Interviewer: The target is a plasmid stabilization system protein from Conexibacter, and the binder is a nanobody. What are the two sequences?

Designer: Both are numbered straight along the chain.
Target: MPEIRVAAAAAEDLRELILTHELPPDTPQRVAGRLSPLRRFPKLGPALDGRWAGTRYVLGPWSWLVIVYEYDASADVVTVLTMRDARRVDAPTSS
Starting nanobody: QVQLQESGGGLVQPGGSLTLSCAASGYTGSIDFVGWFRQAPGKENEGVAAIDLPGGSTTYADSVKGRFTISRDNAKDTVYLRMNSLKPEDTAIYYCASWDLTSSSPGGTEYWGQGTQVTVSS

The predicted pose of the binder on its target:
Amino acid sequence: MPEIRVAAAAAEDLRELILTHELPPDTPQRVAGRLSPLRRFPKLGPALDGRWAGTRYVLGPWSWLVIVYEYDASADVVTVLTMRDARRVDAPTSS
Amino acid sequence: QVQLQESGGGLVQPGGSLTLSCAASGYTGSIDFVGWFRQAPGKENEGVAAIDLPGGSTTYADSVKGRFTISRDNAKDTVYLRMNSLKPEDTAIYYCASWDLTSSSPGGTEYWGQGTQVTVSS
């Protein structure tokens, strides 16, 4: 099973979103729940393109929350790189 | 409590087709993910196909791409695995699994069905 790691930048993104969007205190647990299938199916998320090429995404507990990750098959590691509000112009899914 | 039930397994000749069903009940929240897994004698449990219900994305093991299709019934909590062009190496017990994401456990709780046997015999 792949290891799931969360980059410091992604953790900071989540803290910022919790504050700016007034998200519930259990948001980190809900996010972890959306990541757990990646332990069995690391390629579940659709591949991103453009400046996000080489990454994939899944939606968070809310459909506007995009969780961007990469999967290194040689190391069998999933790394969450960033979390973004899909409603912003520069969001990964708005390419 | 979440309950998963597989059906549709059986004996089929090489090149044949089967459709497996995974019916889910007892959810306290909404189901977000369904995966199909298989276990052949003497082998580890292998992920076969999965669907992420938010957004509808799917993925397949390389060994089944182009032959298997995962889908869902929008009106019911049922997920299907249509298996075409079956080969003897597809012989296994097939399980569906889901995650209860309302659980307080980190990463949710995995729920597994009891399995349905698929045998592809020449």
Everything said here about structure and binding comes from computational prediction, not from measurement.

Interviewer: The first mutant takes aspartate 52 to glutamate. What does the old residue do, and is predicted binding increased, decreased or unchanged?

Designer: Asp52 sits in the second CDR loop. It forms a salt bridge with the target's Arg34, on a helix, and rests against the target's Leu44. Predicted binding is decreased, by a large margin, so the starting design remains the reference. The model finds no placement for Glu52 that it trusts. Glutamate keeps the negative charge but is longer, so the likely problem is size: the spot seems to want a short acid.

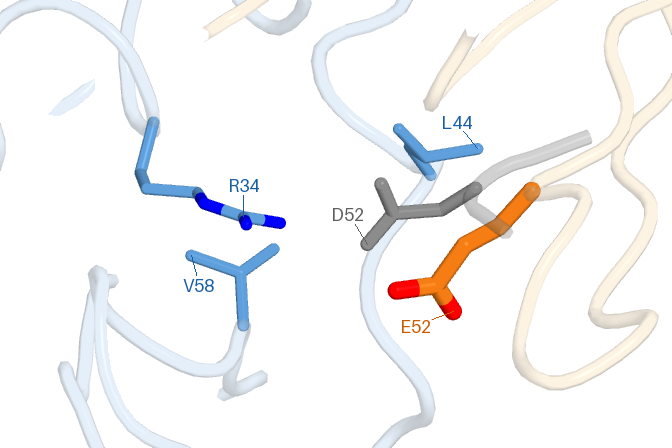
Aspartate 52 to glutamate near target residues Arg34, Leu44 and Val58, with the old side chain in gray, the new one in orange and the target in blue. In every panel, a dashed line is a polar contact in that particular model; some don't hold up in repeat predictions, and the text doesn't count them.

Interviewer: Next, leucine 101 to valine. True or false: this replacement would impair recognition of the target?

Designer: Leu101, in the third CDR loop, lies against Gly33 and Arg34 of the target's helix. The statement is probably not true; recognition is predicted to hold steady, and the reference stays. Val101 still meets Gly33 but gives up Arg34. Both side chains are greasy and of similar size, which may be why the trim costs so little.

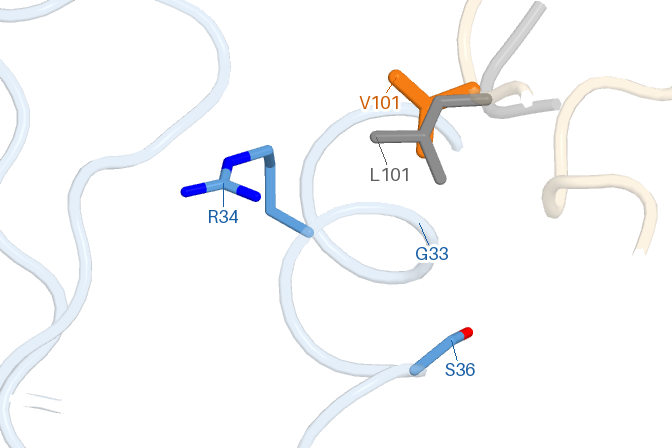
Leucine 101 to valine, beside target residues Gly33, Arg34 and Ser36.

Interviewer: Now phenylalanine 33 to aspartate. How does that compare with the reference?

Designer: Phe33, in the first CDR loop, nestles among the target's Pro37, Phe41 and Leu44. The mutant probably underperforms the reference, and badly, so it is dropped. No reliable pose emerges for Asp33. The plausible reason is polarity: a charged side chain replaces an aromatic one in a largely greasy pocket.

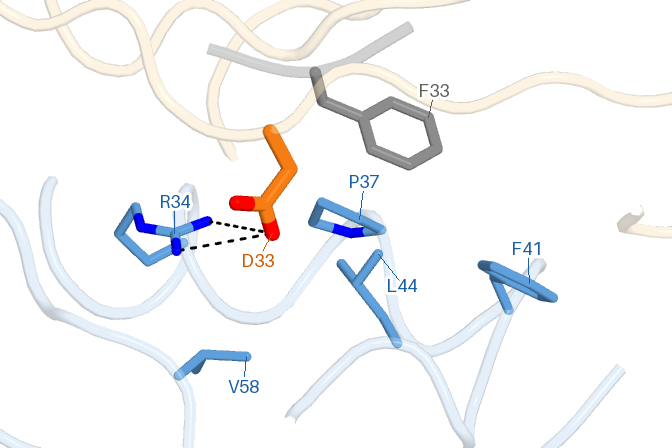
Phenylalanine 33 to aspartate, with target residues Arg34, Pro37, Phe41, Leu44 and Val58.

Interviewer: Back to position 52, this time aspartate to isoleucine. Would that count as an affinity-maturing change?

Designer: The residue being replaced is the one paired with the target's Arg34 and touching Leu44. No, the replacement is predicted to erode affinity, again by a large margin, and the reference keeps its aspartate. Ile52 has no dependable placement in the model. Isoleucine carries no charge, so it can't answer Arg34, and that loss probably outweighs anything it could offer Leu44.

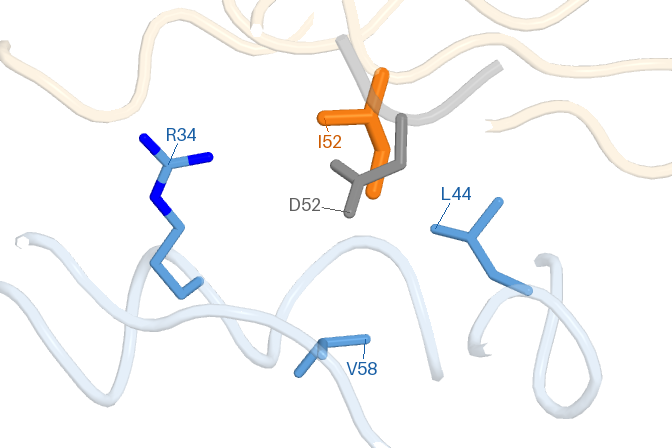
Aspartate 52 to isoleucine, facing target residues Arg34, Leu44 and Val58.

Interviewer: Take glycine 107 to glutamine. Increased, decreased or unchanged?

Designer: Gly107 is in the third CDR loop, where its own backbone hydrogen-bonds to the target's Ser36. Predicted binding is essentially unchanged, so the reference carries on as before. Gln107 makes no lasting contact with the target, and the bond to Ser36 is no longer seen. Since losing it costs nothing noticeable, that bond probably contributes little.

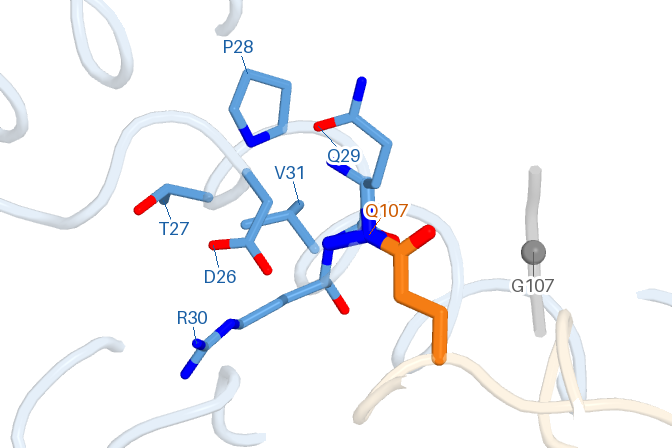
Glycine 107 to glutamine, with the old binder laid onto the new pose and target residues Asp26, Thr27, Pro28, Gln29, Arg30 and Val31 drawn.

Interviewer: Alanine 50 to tyrosine next. Would this replacement impair recognition, true or false?

Designer: Ala50, in the second CDR loop, touches the target's Phe41 with its small side chain. True, recognition is predicted to be impaired, and severely; the reference is kept. The model can't place Tyr50 with any confidence. Tyrosine could in principle stack on a phenylalanine, but it is far bulkier than alanine, and there is probably no room for it here.

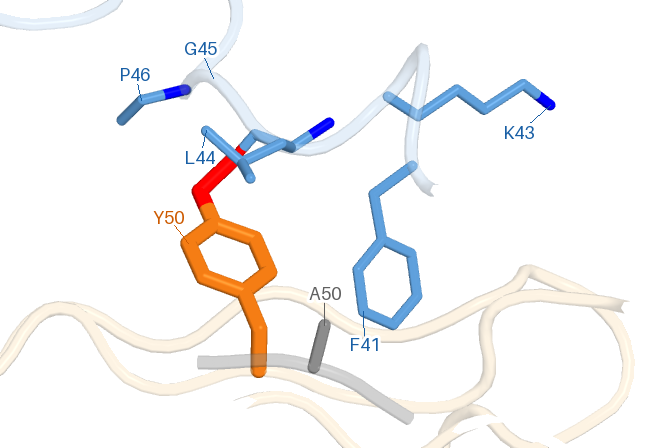
Alanine 50 to tyrosine, near target residues Phe41, Lys43, Leu44, Gly45 and Pro46.

Interviewer: Position 52 once more, aspartate to phenylalanine. How would it fare against the reference?

Designer: At stake are the same salt bridge to the target's Arg34 and the same contact with Leu44. The mutant probably falls far short of the reference, which stays in place. Phe52 gets no trustworthy pose. Like isoleucine it lacks the charge, and like glutamate it is larger than aspartate. Taken together, the three mutants suggest that position 52 needs a side chain both acidic and short.

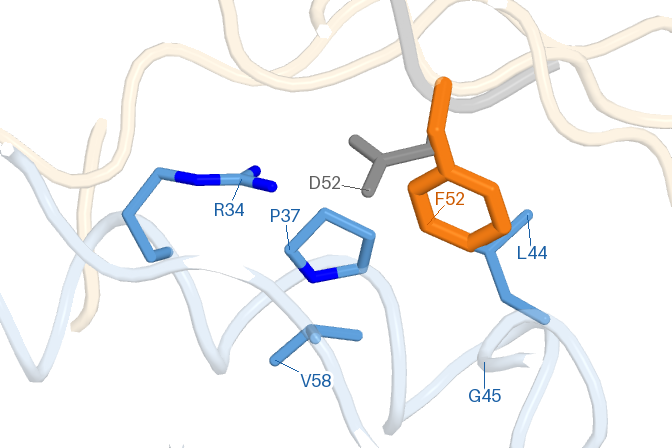
Aspartate 52 to phenylalanine, with the variant laid onto the earlier design's pose and target residues Arg34, Pro37, Leu44, Gly45 and Val58 shown.

Interviewer: Phenylalanine 33 to methionine, then. Does that mature affinity?

Designer: The old ring contacts the target's Pro37, Phe41 and Leu44. No, predicted affinity erodes, plainly, though less drastically than with aspartate at the same position. The reference is unchanged. Met33 isn't placed reliably either. Methionine is greasy but not aromatic, so grease alone seems insufficient; the flat ring probably matters as well.

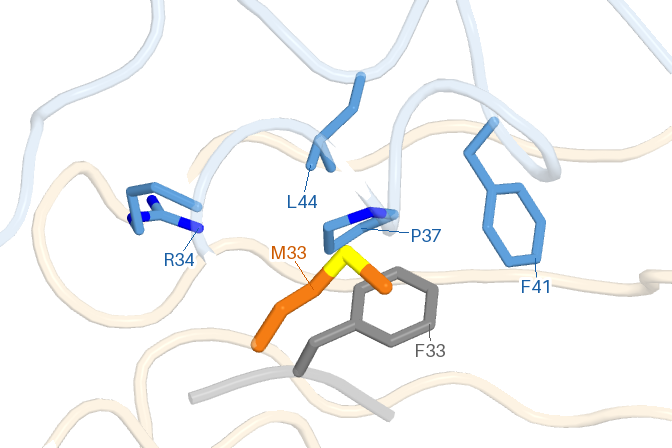
Phenylalanine 33 to methionine, among target residues Arg34, Pro37, Phe41 and Leu44.

Interviewer: Serine 57 to tyrosine. How would you classify its effect on binding?

Designer: Ser57, in the second CDR loop, uses its side chain to hydrogen-bond the backbone of the target's Leu44, and it also touches Pro46. Predicted binding is increased, by a clear step, and this mutant becomes the new reference. Tyr57 keeps the contact with Pro46 but not the hydrogen bond. A likely reason is that a broad aromatic ring covers the proline better than a small serine does, which would more than repay the lost bond.

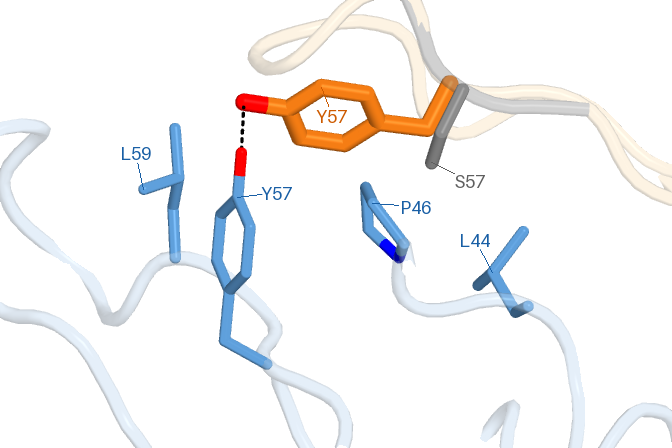
Serine 57 to tyrosine in the binder, with target residues Leu44, Pro46, Leu59 and the target's own Tyr57.

Interviewer: With tyrosine 57 in place, consider glycine 55 to arginine. Is it true that this would impair recognition?

Designer: Gly55 is in the same loop and only grazes the target's Leu59. True, recognition is predicted to suffer heavily, so the reference stands. The modelled complex gives Arg55 no credible position. Arginine brings both bulk and charge to a place that had no side chain at all, next to a greasy leucine; either could be the trouble, and this mutant alone can't separate them.

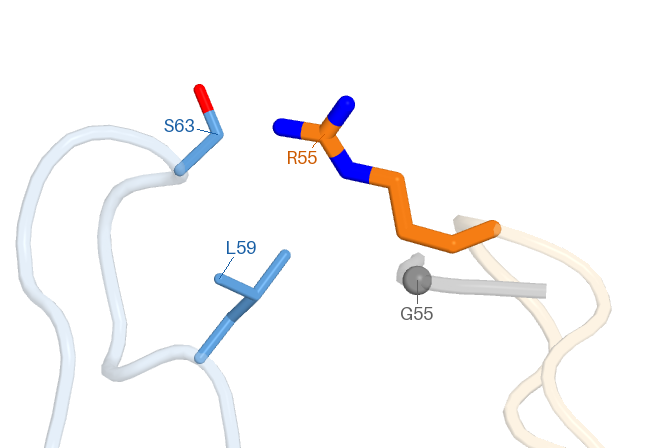
Glycine 55 to arginine, with the variant laid onto the earlier design's pose near target residues Leu59 and Ser63.

Interviewer: Leucine 101 returns, now changed to phenylalanine. Better or worse than the reference?

Designer: Leu101 still rests on the target's Gly33 and Arg34. The mutant probably underperforms the reference, by a plain margin, and isn't adopted. Phe101 actually holds both old contacts and adds Pro37. Elsewhere, though, the binder's Thr59 loses its contact with the target's Lys43. The larger ring may push the fit slightly off, which would make one extra contact a poor bargain.

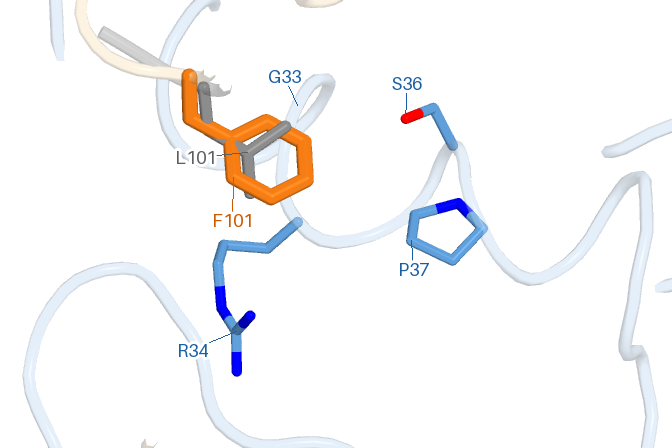
Leucine 101 to phenylalanine, against target residues Gly33, Arg34, Ser36 and Pro37.

Interviewer: And glycine 107 to arginine: would it be an affinity-maturing change?

Designer: In the current reference, Gly107 merely brushes the target's Gln29, Gly33 and Ser36. No, affinity is predicted to stay flat, and the reference is retained. Arg107 ends up close to the target's Arg39, and two positive charges repel. The penalty is probably small because this part of the loop carries little of the binding, in keeping with the glutamine mutant.

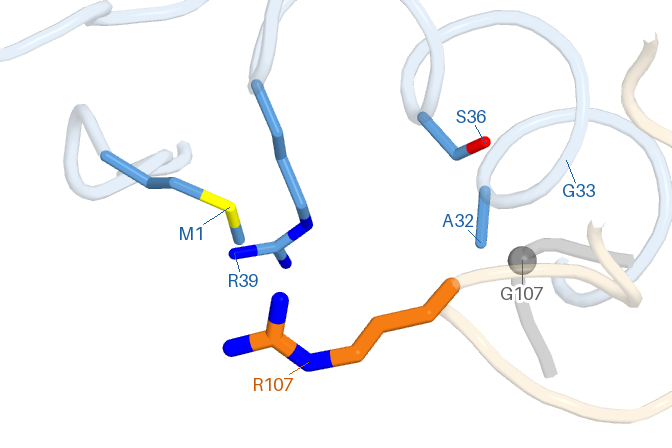
Glycine 107 to arginine, with target residues Met1, Ala32, Gly33, Ser36 and Arg39.

Interviewer: Tryptophan 99 to leucine. Does predicted binding go up, go down or stay put?

Designer: Trp99, in the third CDR loop, lies against the target's Arg40. Predicted binding goes up, clearly, and the leucine is carried forward into a new reference. The contacts don't explain it: Leu99 leaves Arg40 and only lightly meets Ser36 and Pro37. Perhaps the smaller side chain lets the surfaces sit together more comfortably, but that is a guess.

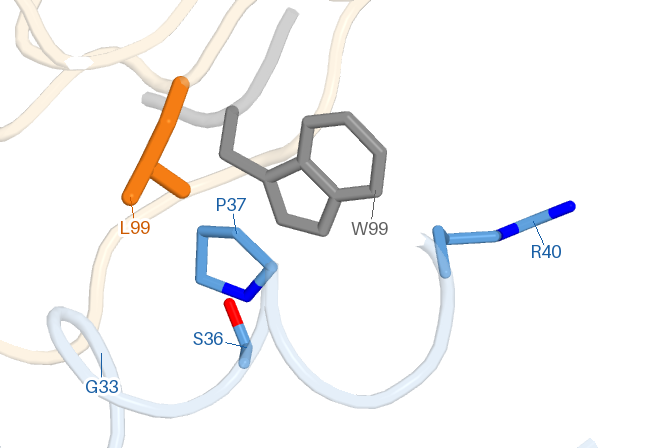
Tryptophan 99 to leucine, near target residues Gly33, Ser36, Pro37 and Arg40.

Interviewer: Proline 54 to isoleucine, on top of that. Would it impair recognition, true or false?

Designer: Pro54, in the second CDR loop, has just a slight contact with the target's Arg34. Not true; recognition is predicted to improve, by a clear step, and this mutant is the new reference. Ile54 reaches Arg34, Leu59 and Ser63. The likely gain is a greasy side chain covering more of the target, Leu59 in particular.

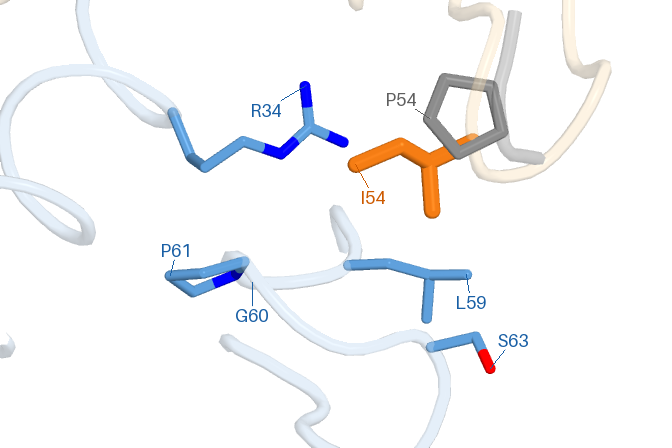
Proline 54 to isoleucine, beside target residues Arg34, Leu59, Gly60, Pro61 and Ser63.

Interviewer: Now the binder's tyrosine 57 to threonine. How does that compare?

Designer: In this reference, the binder's Tyr57 covers the target's Leu44, Gly45, Pro46 and Val58, and its side chain hydrogen-bonds the backbone of Leu59. The mutant probably underperforms by a wide margin, so the tyrosine stays. Thr57 bonds to the backbone of Leu44 and touches Pro46, much as the original serine did, while the binder's Ile54 loses Ser63. A small side chain probably can't cover the area the ring does.

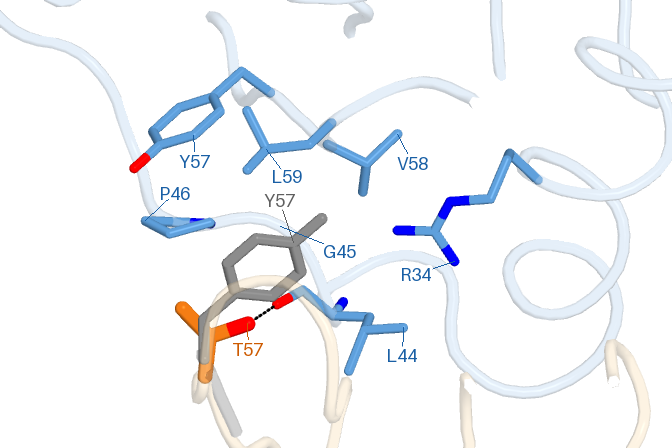
Tyrosine 57 to threonine in the binder, with target residues Arg34, Leu44, Gly45, Pro46, Val58, Leu59 and the target's own Tyr57.

Interviewer: What about the same tyrosine to isoleucine? Is affinity matured?

Designer: The same broad set of contacts is at risk, along with the hydrogen bond to Leu59. No, predicted affinity erodes, again by a large margin, and the reference holds. Ile57 keeps only Pro46. Two other binder contacts also vanish: Asn45's hydrogen bond to the target's Arg40, and Thr59's touch on Lys43. Isoleucine is greasy but has neither the ring nor the hydroxyl, so grease alone probably doesn't replace tyrosine.

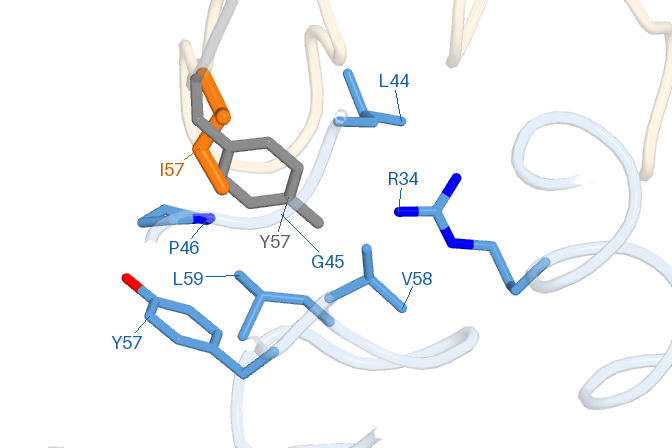
Tyrosine 57 to isoleucine in the binder, with target residues Arg34, Leu44, Gly45, Pro46, Val58, Leu59 and the target's own Tyr57.

Interviewer: Proline 106 to methionine. Increased, decreased or unchanged?

Designer: Pro106, in the third CDR loop, makes only a glancing contact with the target's Gln29. Predicted binding is roughly unchanged, and the reference stays as it is. Met106 finds no stable partner on the target, and the binder's Leu101 lets go of Arg34. A longer, flexible side chain with nothing to hold probably adds little.

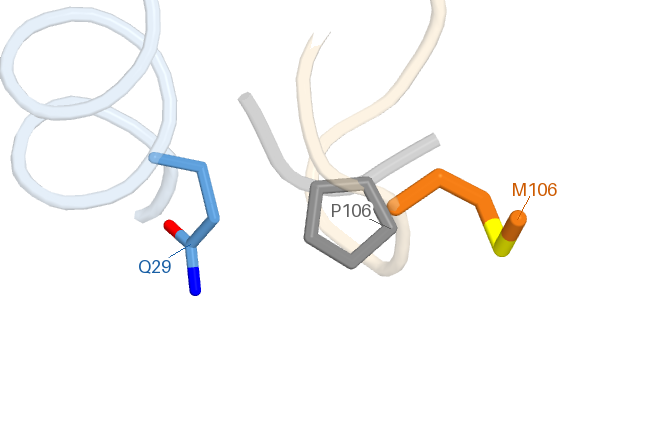
Proline 106 to methionine, near target residue Gln29.

Interviewer: Serine 105 to aspartate, close by. Would recognition be impaired?

Designer: Ser105 has no consistent contact with the target to begin with. Probably not; recognition is predicted to stay level, so the reference is kept. Asp105 makes no steady contact either. Even a new negative charge seems to matter little where the side chain doesn't engage the target.

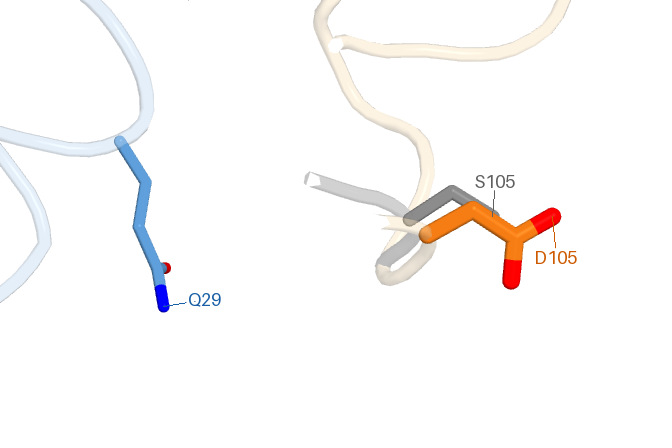
Serine 105 to aspartate, with target residue Gln29.

Interviewer: Glycine 55 to threonine. Does it outperform the reference?

Designer: Gly55 again only skims the target's Leu59. The mutant probably does much worse than the reference, which is left alone. Thr55 does gain a firmer contact with Leu59, but its neighbors pay: the binder's Ile54 loses Ser63, and Tyr57 loses both Val58 and its hydrogen bond to the backbone of Leu59. Threonine is small and uncharged, so charge can't be the whole story with arginine. Any side chain here may crowd the loop.

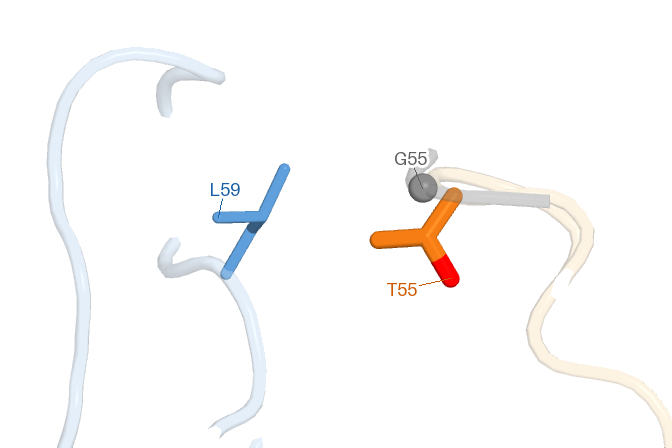
Glycine 55 to threonine, beside target residue Leu59.

Interviewer: Where does that leave the design?

Designer: The best design is the current reference, with three replacements from the start: serine 57 to tyrosine, tryptophan 99 to leucine and proline 54 to isoleucine. Each is predicted to help when added singly, and together they are predicted to bind far better than the starting nanobody. The modelled interface is a confident one.
Final nanobody: QVQLQESGGGLVQPGGSLTLSCAASGYTGSIDFVGWFRQAPGKENEGVAAIDLIGGYTTYADSVKGRFTISRDNAKDTVYLRMNSLKPEDTAIYYCASLDLTSSSPGGTEYWGQGTQVTVSS

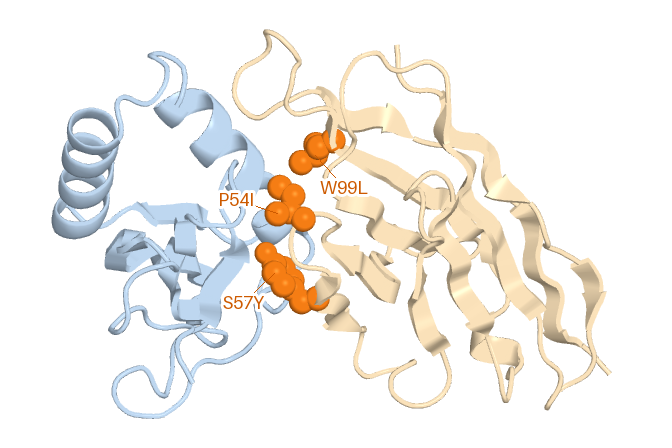
The whole final complex, with the target in pale blue, the binder in pale orange and the changed side chains as orange spheres.

Interviewer: What, then, does this target want from a binder?

Designer: The predictions favor a short acid at position 52, paired with the target's Arg34; a longer acid or a greasy side chain there is expected to cost a great deal. Position 33 calls for an aromatic ring among Pro37, Phe41 and Leu44, where methionine is predicted to be worse and aspartate worse still. Position 50 should stay small against Phe41, at least compared with tyrosine.

The second CDR loop offers the clearest gains. Tyrosine at 57 spans Leu44 to Leu59 on the target, and neither a small polar residue nor a plain greasy one is predicted to replace it. Isoleucine at 54 adds cover over Arg34, Leu59 and Ser63. Between them, position 55 should remain glycine, since both side chains tried there are predicted to be very harmful.

In the third loop, the predictions favor leucine over tryptophan at 99, for reasons the contacts leave open. At 101, leucine or valine serves about equally, while phenylalanine looks too large. Positions 105 to 107 tolerate what was tried but offer no predicted gain, so effort is better spent elsewhere. The broader lesson is that an added contact isn't automatically a benefit: Phe101 and Thr55 each gain one, yet both are predicted to weaken binding.